# Substitutions in a minibinder against glutaredoxin

Glutaredoxin, the target: MGPELRESIDAFVAEHRVVLFMKGTKDAPRCGFSNTCVQILNSMNVPFADVDILANEDLRQGMKDYSSWPTFPQLYVGGEFFGGCDITVDAFKDGSLKEELERAMLE

Starting binder: LREFAENLRLRRAALEIFREAMRRMRRDGDFEAARRYLREALDRHGIPERIQEEFEREFRDEVEDELERANN

Backbone model:
């Protein structure tokens, strides 16, 4: 991954408190796992930025390096990688996602 | 699952295993062999079963995407 792409990703995840890198968009998810994360965030009334990695192959591959995680969706909270689909689902169920989101809002 | 996500060393190892599975698939054209490598290597590193399944699903999707690009 090039330094320009890394800088762009750094800036974007710092600018938005919650970012979901996903297959498709939040209005038209292209993958059931991406849709699950959208539904979780909507149910919690959490505003988030969505980024469709299917529209940009360099970004799709670069996000793997950036997060050290090869799957999508990827959730970022407070500028840091939170997890993929299964981690997000588990954290929603046990309440730790809510705690992380609340912490990010206090910044 | 969260403990795995916080372990950057294991995450980096798991990513490299995923990429090696992709390399084997491209080189050999044998999906089942590459899939088996992926699962066995992740398991040897103590990667949680649900994460292994998530990685396998993405592996299958990415292989399909590459085949579609090759066919136009």
């Amino acid at each position: 991954m090039g330094p320009e792409l890394r800088e762009s990703i750094d800036a974007f995840v710092a600018e938005h408190r919650v970012v979901l890198f996903m297959k498709g968009t939040k209005d038209a998810p292209r993958c059931g796992f991406s849709n699950t994360c959208v539904q979780i965030l909507n149910s919690m009334n959490v505003p988030f930025a969505d980024v469709d990695i299917l529209a940009n192959e360099d970004l799709r591959q670069g996000m793997k390096d950036y997060s050290s995680w090869p799957t999508f969706p990827q959730l970022y909270v407070g500028g840091e990688f939170f997890g993929g689909c299964d981690i997000t689902v588990d954290a929603f169920k046990d309440g730790s996602l809510k705690e992380e989101l609340e912490r990010a809002m206090l910044e | 699952l969260r403990e795995f996500a916080e372990n950057l060393r294991l995450r980096r190892a798991a990513l490299e295993i995923f990429r090696e599975a992709m390399r084997r698939m491209r080189r050999d054209g044998d999906f089942e062999a590459a899939r088996r490598y992926l699962r066995e290597a992740l398991d040897r590193h103590g990667i949680p079963e649900r994460i292994q399944e998530e990685f396998e699903r993405e592996f299958r999707d990415e292989v399909e995407d590459e085949l579609e690009r090759a066919n136009n």

All structures and changes in binding were computed, not measured.

## Variant 1: R12E

Due to R12E, the predicted interaction was reinforced relative to the starting binder, which served as the first reference. Arg12, in binder helix 2, had only grazed target Ser68, and Glu12 did the same. Elsewhere, binder Arg2 came to rest against target Ile87, but the contacts at position 12 itself did not explain the gain. The variant became the reference.

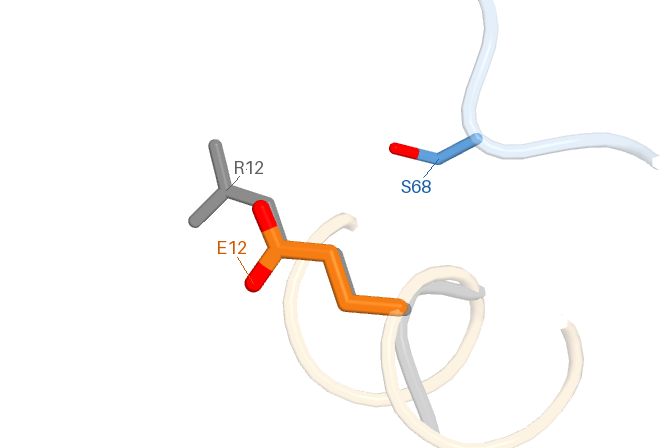
R12E beside target Ser68, with the old side chain in gray, the new one in orange and the target in blue. Only one of the repeated predictions is pictured each time, with dashes for its possible hydrogen bonds; the text counts only contacts that most of the models share.

## Variant 2: D61I

Predicted affinity after D61I stood far below that of the reference. Asp61, in binder helix 4, had formed a salt bridge with target Lys23, which the uncharged isoleucine scarcely reached. Among other shifts, binder Arg50 lost its salt bridge to target Asp86, and binder Glu58 its hydrogen bond to the backbone of target Phe72. Depriving the lysine of an acidic partner probably contributed to the loss. Asp61 was retained.

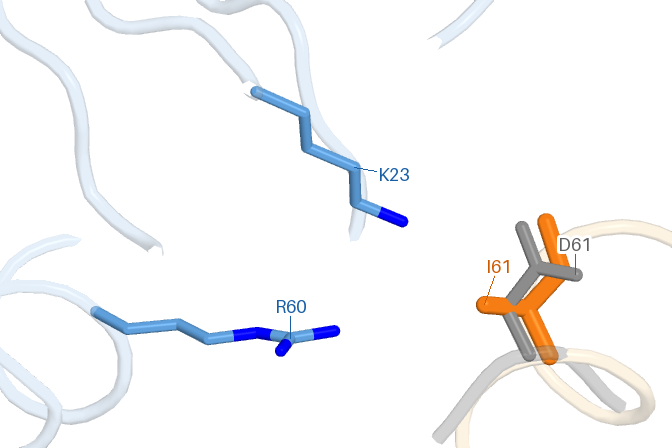
D61I with target Lys23 and Arg60.

## Variant 3: F4Y and F18Y

Modelled binding under F4Y and F18Y was essentially preserved. Phe4 in binder helix 1 had lain against target Trp69, and Phe18 in helix 2 against target Pro70. The tyrosines kept these contacts, suggesting that the rings did the packing and the added hydroxyls offered little. Neither substitution was carried forward.

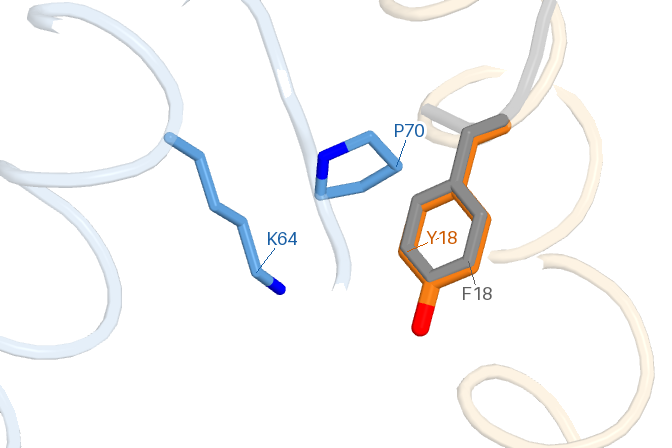
F18Y with target Lys64 and Pro70.

## Variant 4: R19E and E58N

Once R19E and E58N were made, the computed interaction was severely undermined. In binder helix 2, Arg19 had paired with target Asp65, whereas Glu19 merely brushed target Gln61. In helix 4, Glu58 had formed salt bridges with target Lys23 and Arg60, a hydrogen bond to the Phe72 backbone and a contact with Thr71. The shorter, neutral Asn58 only lay against target Phe33 and Thr71. Either loss of charge pairing could have been responsible, and both substitutions were discarded.

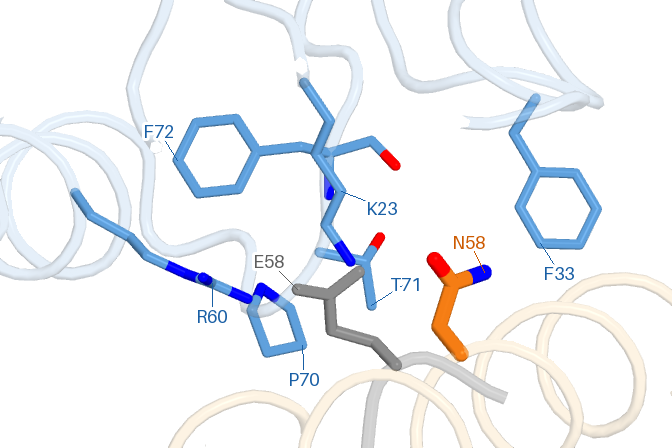
E58N with target Lys23, Phe33, Arg60, Thr71 and Phe72.

## Variant 5: R57E and E58L

With R57E and E58L in place, predicted binding fell sharply. In binder helix 4, Arg57 had leaned on target Phe33, while Glu58 had engaged target Lys23, Arg60 and Phe72. The variant could not be placed reliably on the target, so its contacts were unknown. Leucine's inability to make glutamate's polar bonds was a plausible cause, although the charge reversal at position 57 may have contributed. The reference was kept.

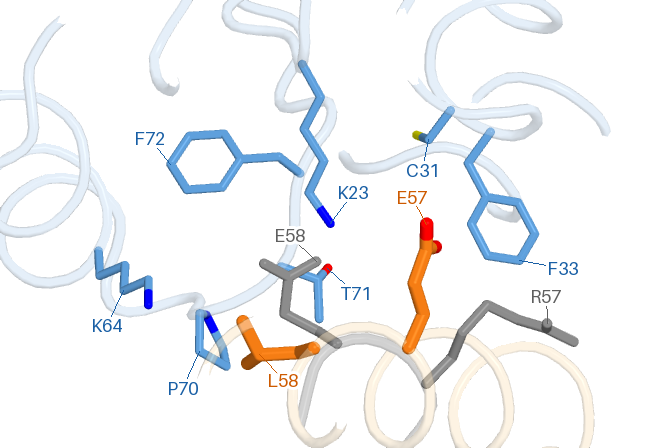
R57E and E58L with nearby target residues, including Lys23, Phe33, Thr71 and Phe72.

## Variant 6: R50K and I51L

Due to R50K and I51L, both in binder helix 4, the modelled interaction was reinforced. Arg50 had formed salt bridges with target Asp86 and Asp90; Lys50 kept the bridge to Asp90 and rested against Asp86. Ile51 had touched target Trp69 and Ile87, while Leu51 touched only Trp69. Binder Glu54 also gained contact with target Phe33.

The pair preserved a positive charge beside the acidic residues and a hydrophobic group beside the tryptophan, perhaps with a better fit. The contacts gave no clear explanation, however, and neither substitution could be credited alone. Both joined R12E in the new reference.

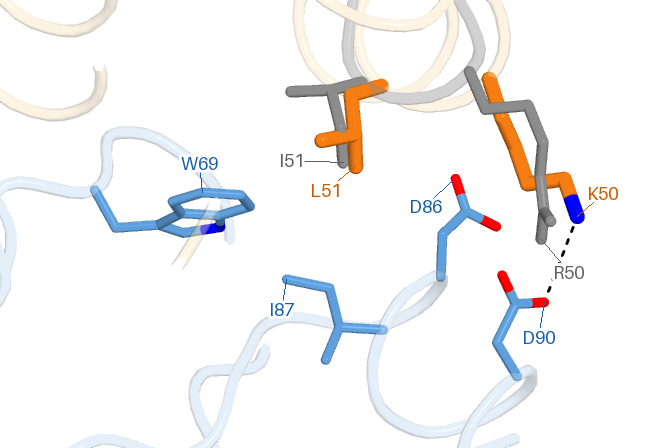
R50K and I51L with target Trp69, Asp86, Ile87 and Asp90.

## Variant 7: E58Q

Computed affinity after E58Q stood below that of the reference. Glutamine has nearly the shape of glutamate but no charge. Binder Gln58 kept the contact with target Thr71 and the hydrogen bond to the Phe72 backbone, and reached Phe33, but the salt bridges to Lys23 and Arg60 disappeared. Binder Asp61 also lost its bridge to target Lys23, and binder Glu54 its hold on target Thr71. A new bridge from binder Glu62 to target Arg60 apparently did not compensate. The result implied that the charge itself mattered, and Glu58 was retained.

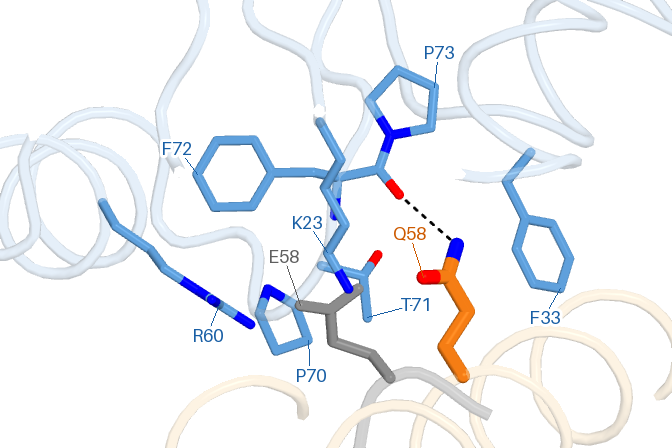
E58Q with target Lys23, Phe33, Arg60, Thr71 and Phe72.

## Variant 8: E54K and E58R

Binding under E54K and E58R was predicted to be greatly impaired. Glu54, in binder helix 4, had made hydrogen bonds to target Thr71 and the backbone of Asp86, despite lying near that aspartate's like charge. No dependable arrangement of the new complex emerged. A lysine side chain cannot accept hydrogen bonds, and binder Arg58 would probably be repelled by target Lys23 and Arg60, but the effects could not be separated. The pair was rejected.

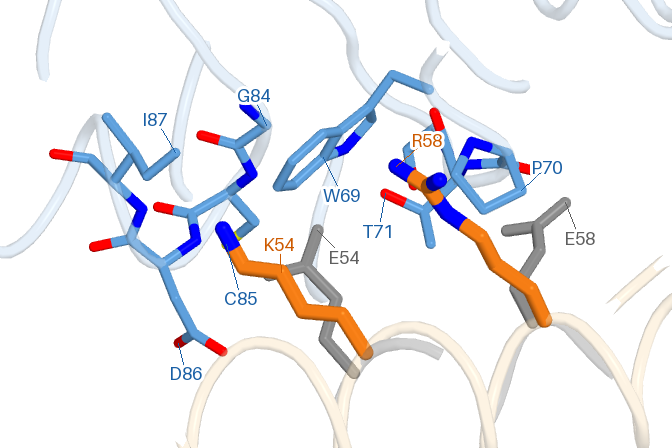
E54K and E58R overlaid on the reference pose, with target residues including Thr71, Phe72 and Asp86.

## Variant 9: F4Y

Once F4Y was made alone, the predicted interaction remained much as in the reference. Binder Phe4 had rested on target Trp69, but this time Tyr4 made no consistent contact with the target. Since tyrosine had also been tolerated in variant 3, where the contact survived, this packing seemed to contribute little. Phe4 stayed.

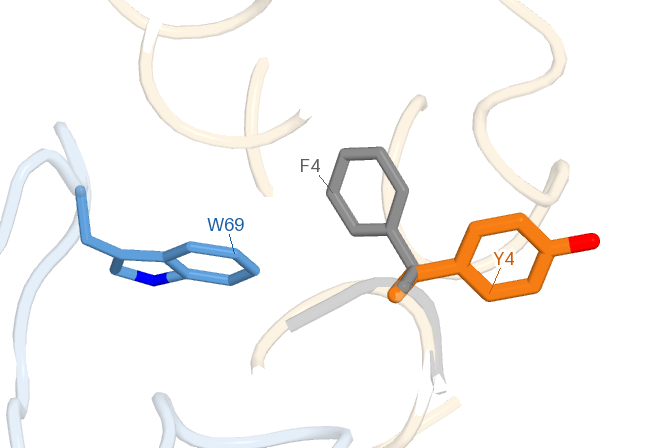
F4Y with target Trp69.

## Variant 10: F18Y and E58Q

With F18Y and E58Q in place, computed binding fell steeply. Binder Tyr18 kept the contact with target Pro70 and added Thr71. Binder Gln58 again lacked the salt bridges to target Lys23 and Arg60, and binder Glu54 lost its contacts with target Phe33 and Thr71. The missing charge probably explained part of the decline, as in variant 7, but the contacts did not make clear why this one was larger. Neither substitution was kept.

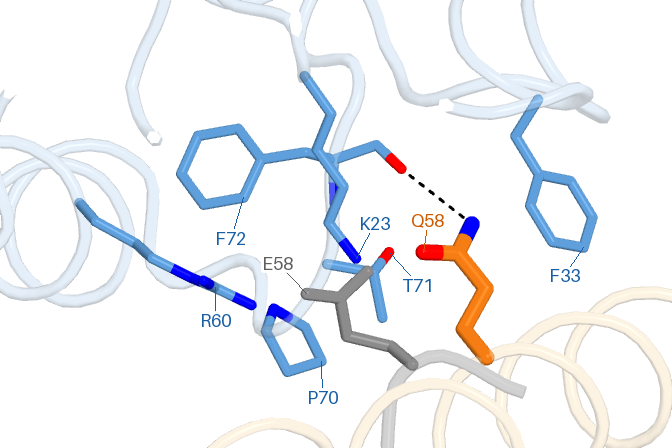
E58Q among target Lys23, Phe33, Arg60, Pro70, Thr71 and Phe72.

## Variant 11: E62D

Due to E62D, the predicted interaction was undermined. Glu62, in binder helix 4, had formed a salt bridge with target Lys64 and a hydrogen bond to Gln61, while lying near the like charge of target Glu57. Asp62 paired with target Lys64 and Arg60 but lost the hydrogen bond, and binder Glu54 drew away from target Phe33. The longer reach of glutamate thus appeared more valuable than an added salt bridge, and Glu62 was retained.

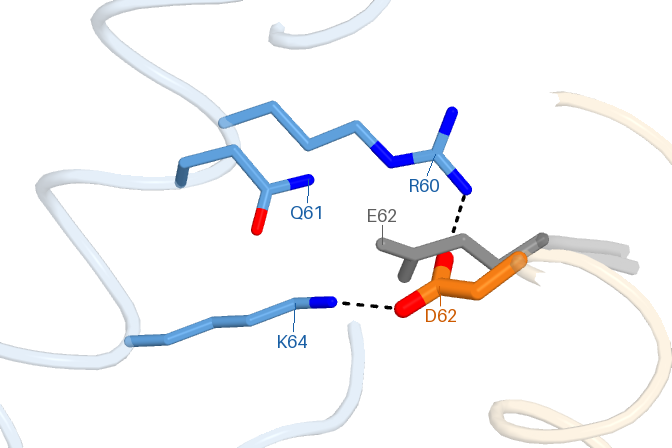
E62D with target Arg60, Gln61 and Lys64.

## Variant 12: R11T

Modelled affinity after R11T stood far below that of the reference. Arg11, in binder helix 2, had stretched along target Ser68, Trp69 and Phe81 and made a hydrogen bond to the backbone of Ser67. With Thr11, the binder's placement was too uncertain for contacts to be assigned. The short, branched side chain presumably could not span the same surface. The substitution was dropped.

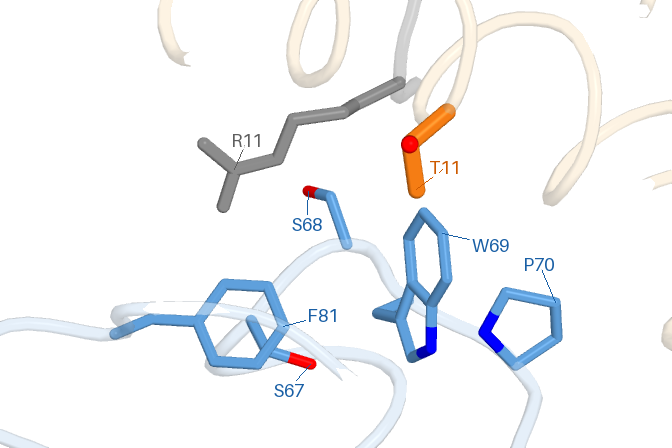
R11T with target Ser67, Ser68, Trp69, Pro70 and Phe81.

## Variant 13: F18Y

Predicted binding under F18Y alone was preserved at about the reference level. Binder Tyr18 covered target Pro70 as phenylalanine had, consistent with the tendency of aromatic rings to stack against proline. Elsewhere, binder Arg57 gained a salt bridge with target Asp86, and binder Glu54 lost contact with target Phe33. The tyrosine by itself therefore did not account for the decline in variant 10. Phe18 was kept.

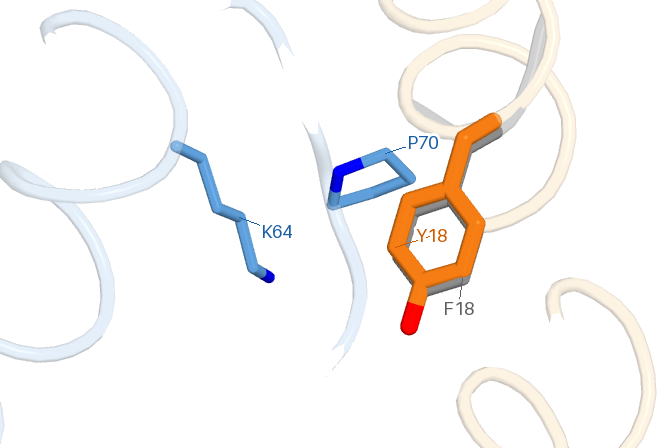
F18Y beside target Lys64 and Pro70.

## Variant 14: R11L

Once R11L was made, the computed interaction was greatly weakened, and no trustworthy model of the complex was obtained. Leucine might have suited the aromatic surfaces of target Trp69 and Phe81, but its side chain could not replace the hydrogen bond from binder Arg11 to target Ser67. Together with R11T, this suggested that the site depended on arginine's length, its charged, hydrogen-bonding tip, or both. Arg11 remained.

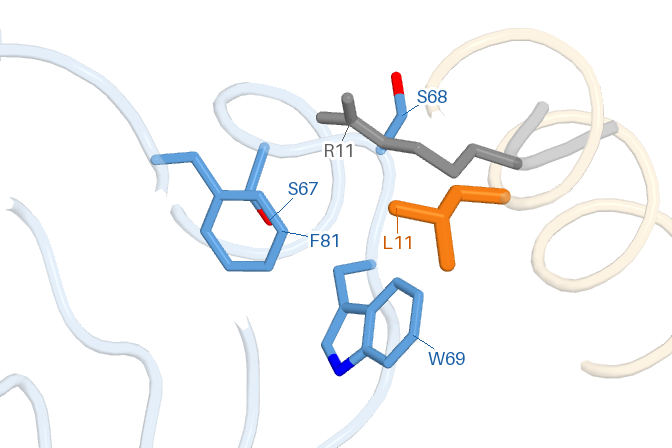
R11L overlaid on the reference pose, with target Ser67, Ser68, Trp69 and Phe81.

## Variant 15: A14I

With A14I in place, predicted binding stayed roughly level. Ala14, in binder helix 2, had made no lasting contact with the target, whereas the larger Ile14 reached target Pro70. Meanwhile, binder Phe4 left target Trp69, and binder Glu58 lost its hydrogen bond to the backbone of target Phe72. The gain and losses may have offset one another. The substitution was not adopted.

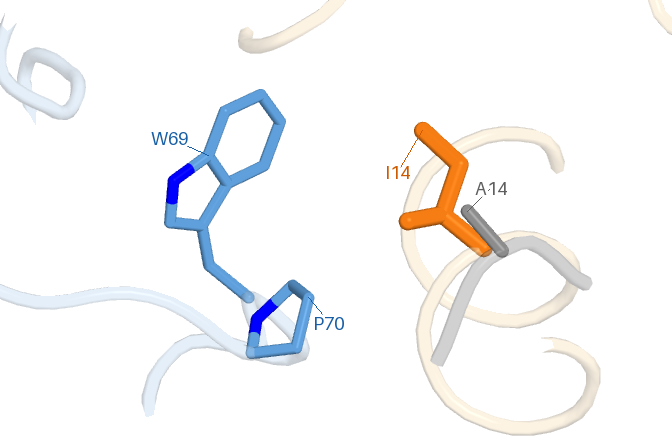
A14I with target Trp69 and Pro70.

## Variant 16: F31Y

Following F31Y, the modelled interaction was essentially undisturbed. Neither phenylalanine nor tyrosine at this position in binder helix 3 engaged the target consistently, so the added hydroxyl probably had little opportunity to affect the interface. The reference was unchanged.

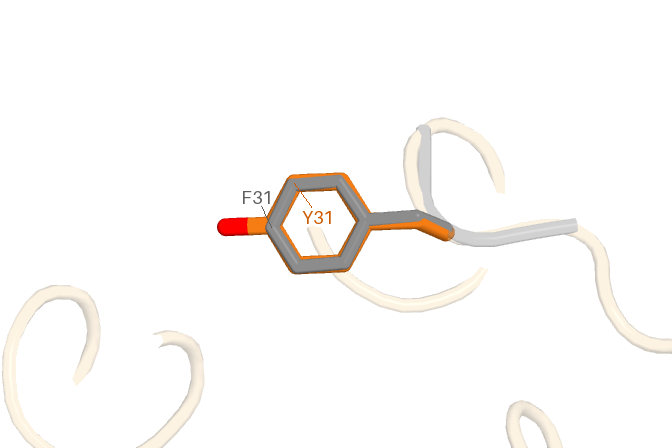
F31Y, with no target residue near enough to be drawn.

## The final design and the target's preferences

The best design overall was variant 6, which carried R12E, R50K and I51L. It was predicted to bind better than the starting binder, and its interface was modelled with confidence.

Final binder: LREFAENLRLREAALEIFREAMRRMRRDGDFEAARRYLREALDRHGIPEKLQEEFEREFRDEVEDELERANN

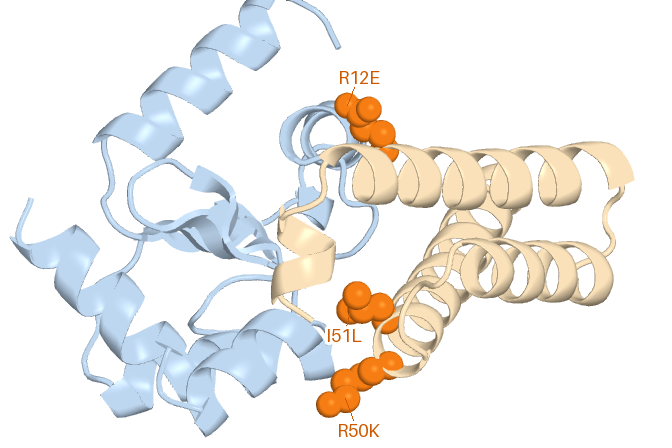
The final complex, with the target in pale blue, the binder in pale orange and the side chains from R12E, R50K and I51L as orange spheres.

The predictions favored an acidic face on binder helix 4, opposite target Lys23, Arg60 and Lys64. Binder position 58 preferred glutamate even to glutamine, position 61 strongly preferred aspartate to isoleucine, and position 62 preferred glutamate to the shorter aspartate. In helix 2, they strongly favored Arg11, whose long side chain lay against target Trp69 and Phe81 and bonded to the Ser67 backbone.

Around target Trp69 and Pro70, the favored design placed the hydrophobic binder residues Leu15, Phe18, Leu51 and Phe55, although Leu15 and Phe55 were never varied. Binder Arg19 and Lys50 paired with target Asp65 and Asp90, respectively, and binder Glu54 bonded to target Thr71, but none of these positions was changed alone. Lys50 and Leu51 were favored as a pair, and Glu12 for reasons the contacts left unclear.

Tyrosine at binder position 4, 18 or 31 and isoleucine at 14 brought no predicted benefit. The changes to avoid, by these predictions, were replacing Arg11 with a shorter, uncharged residue, shortening Glu62, and removing the negative charge at position 58 or 61.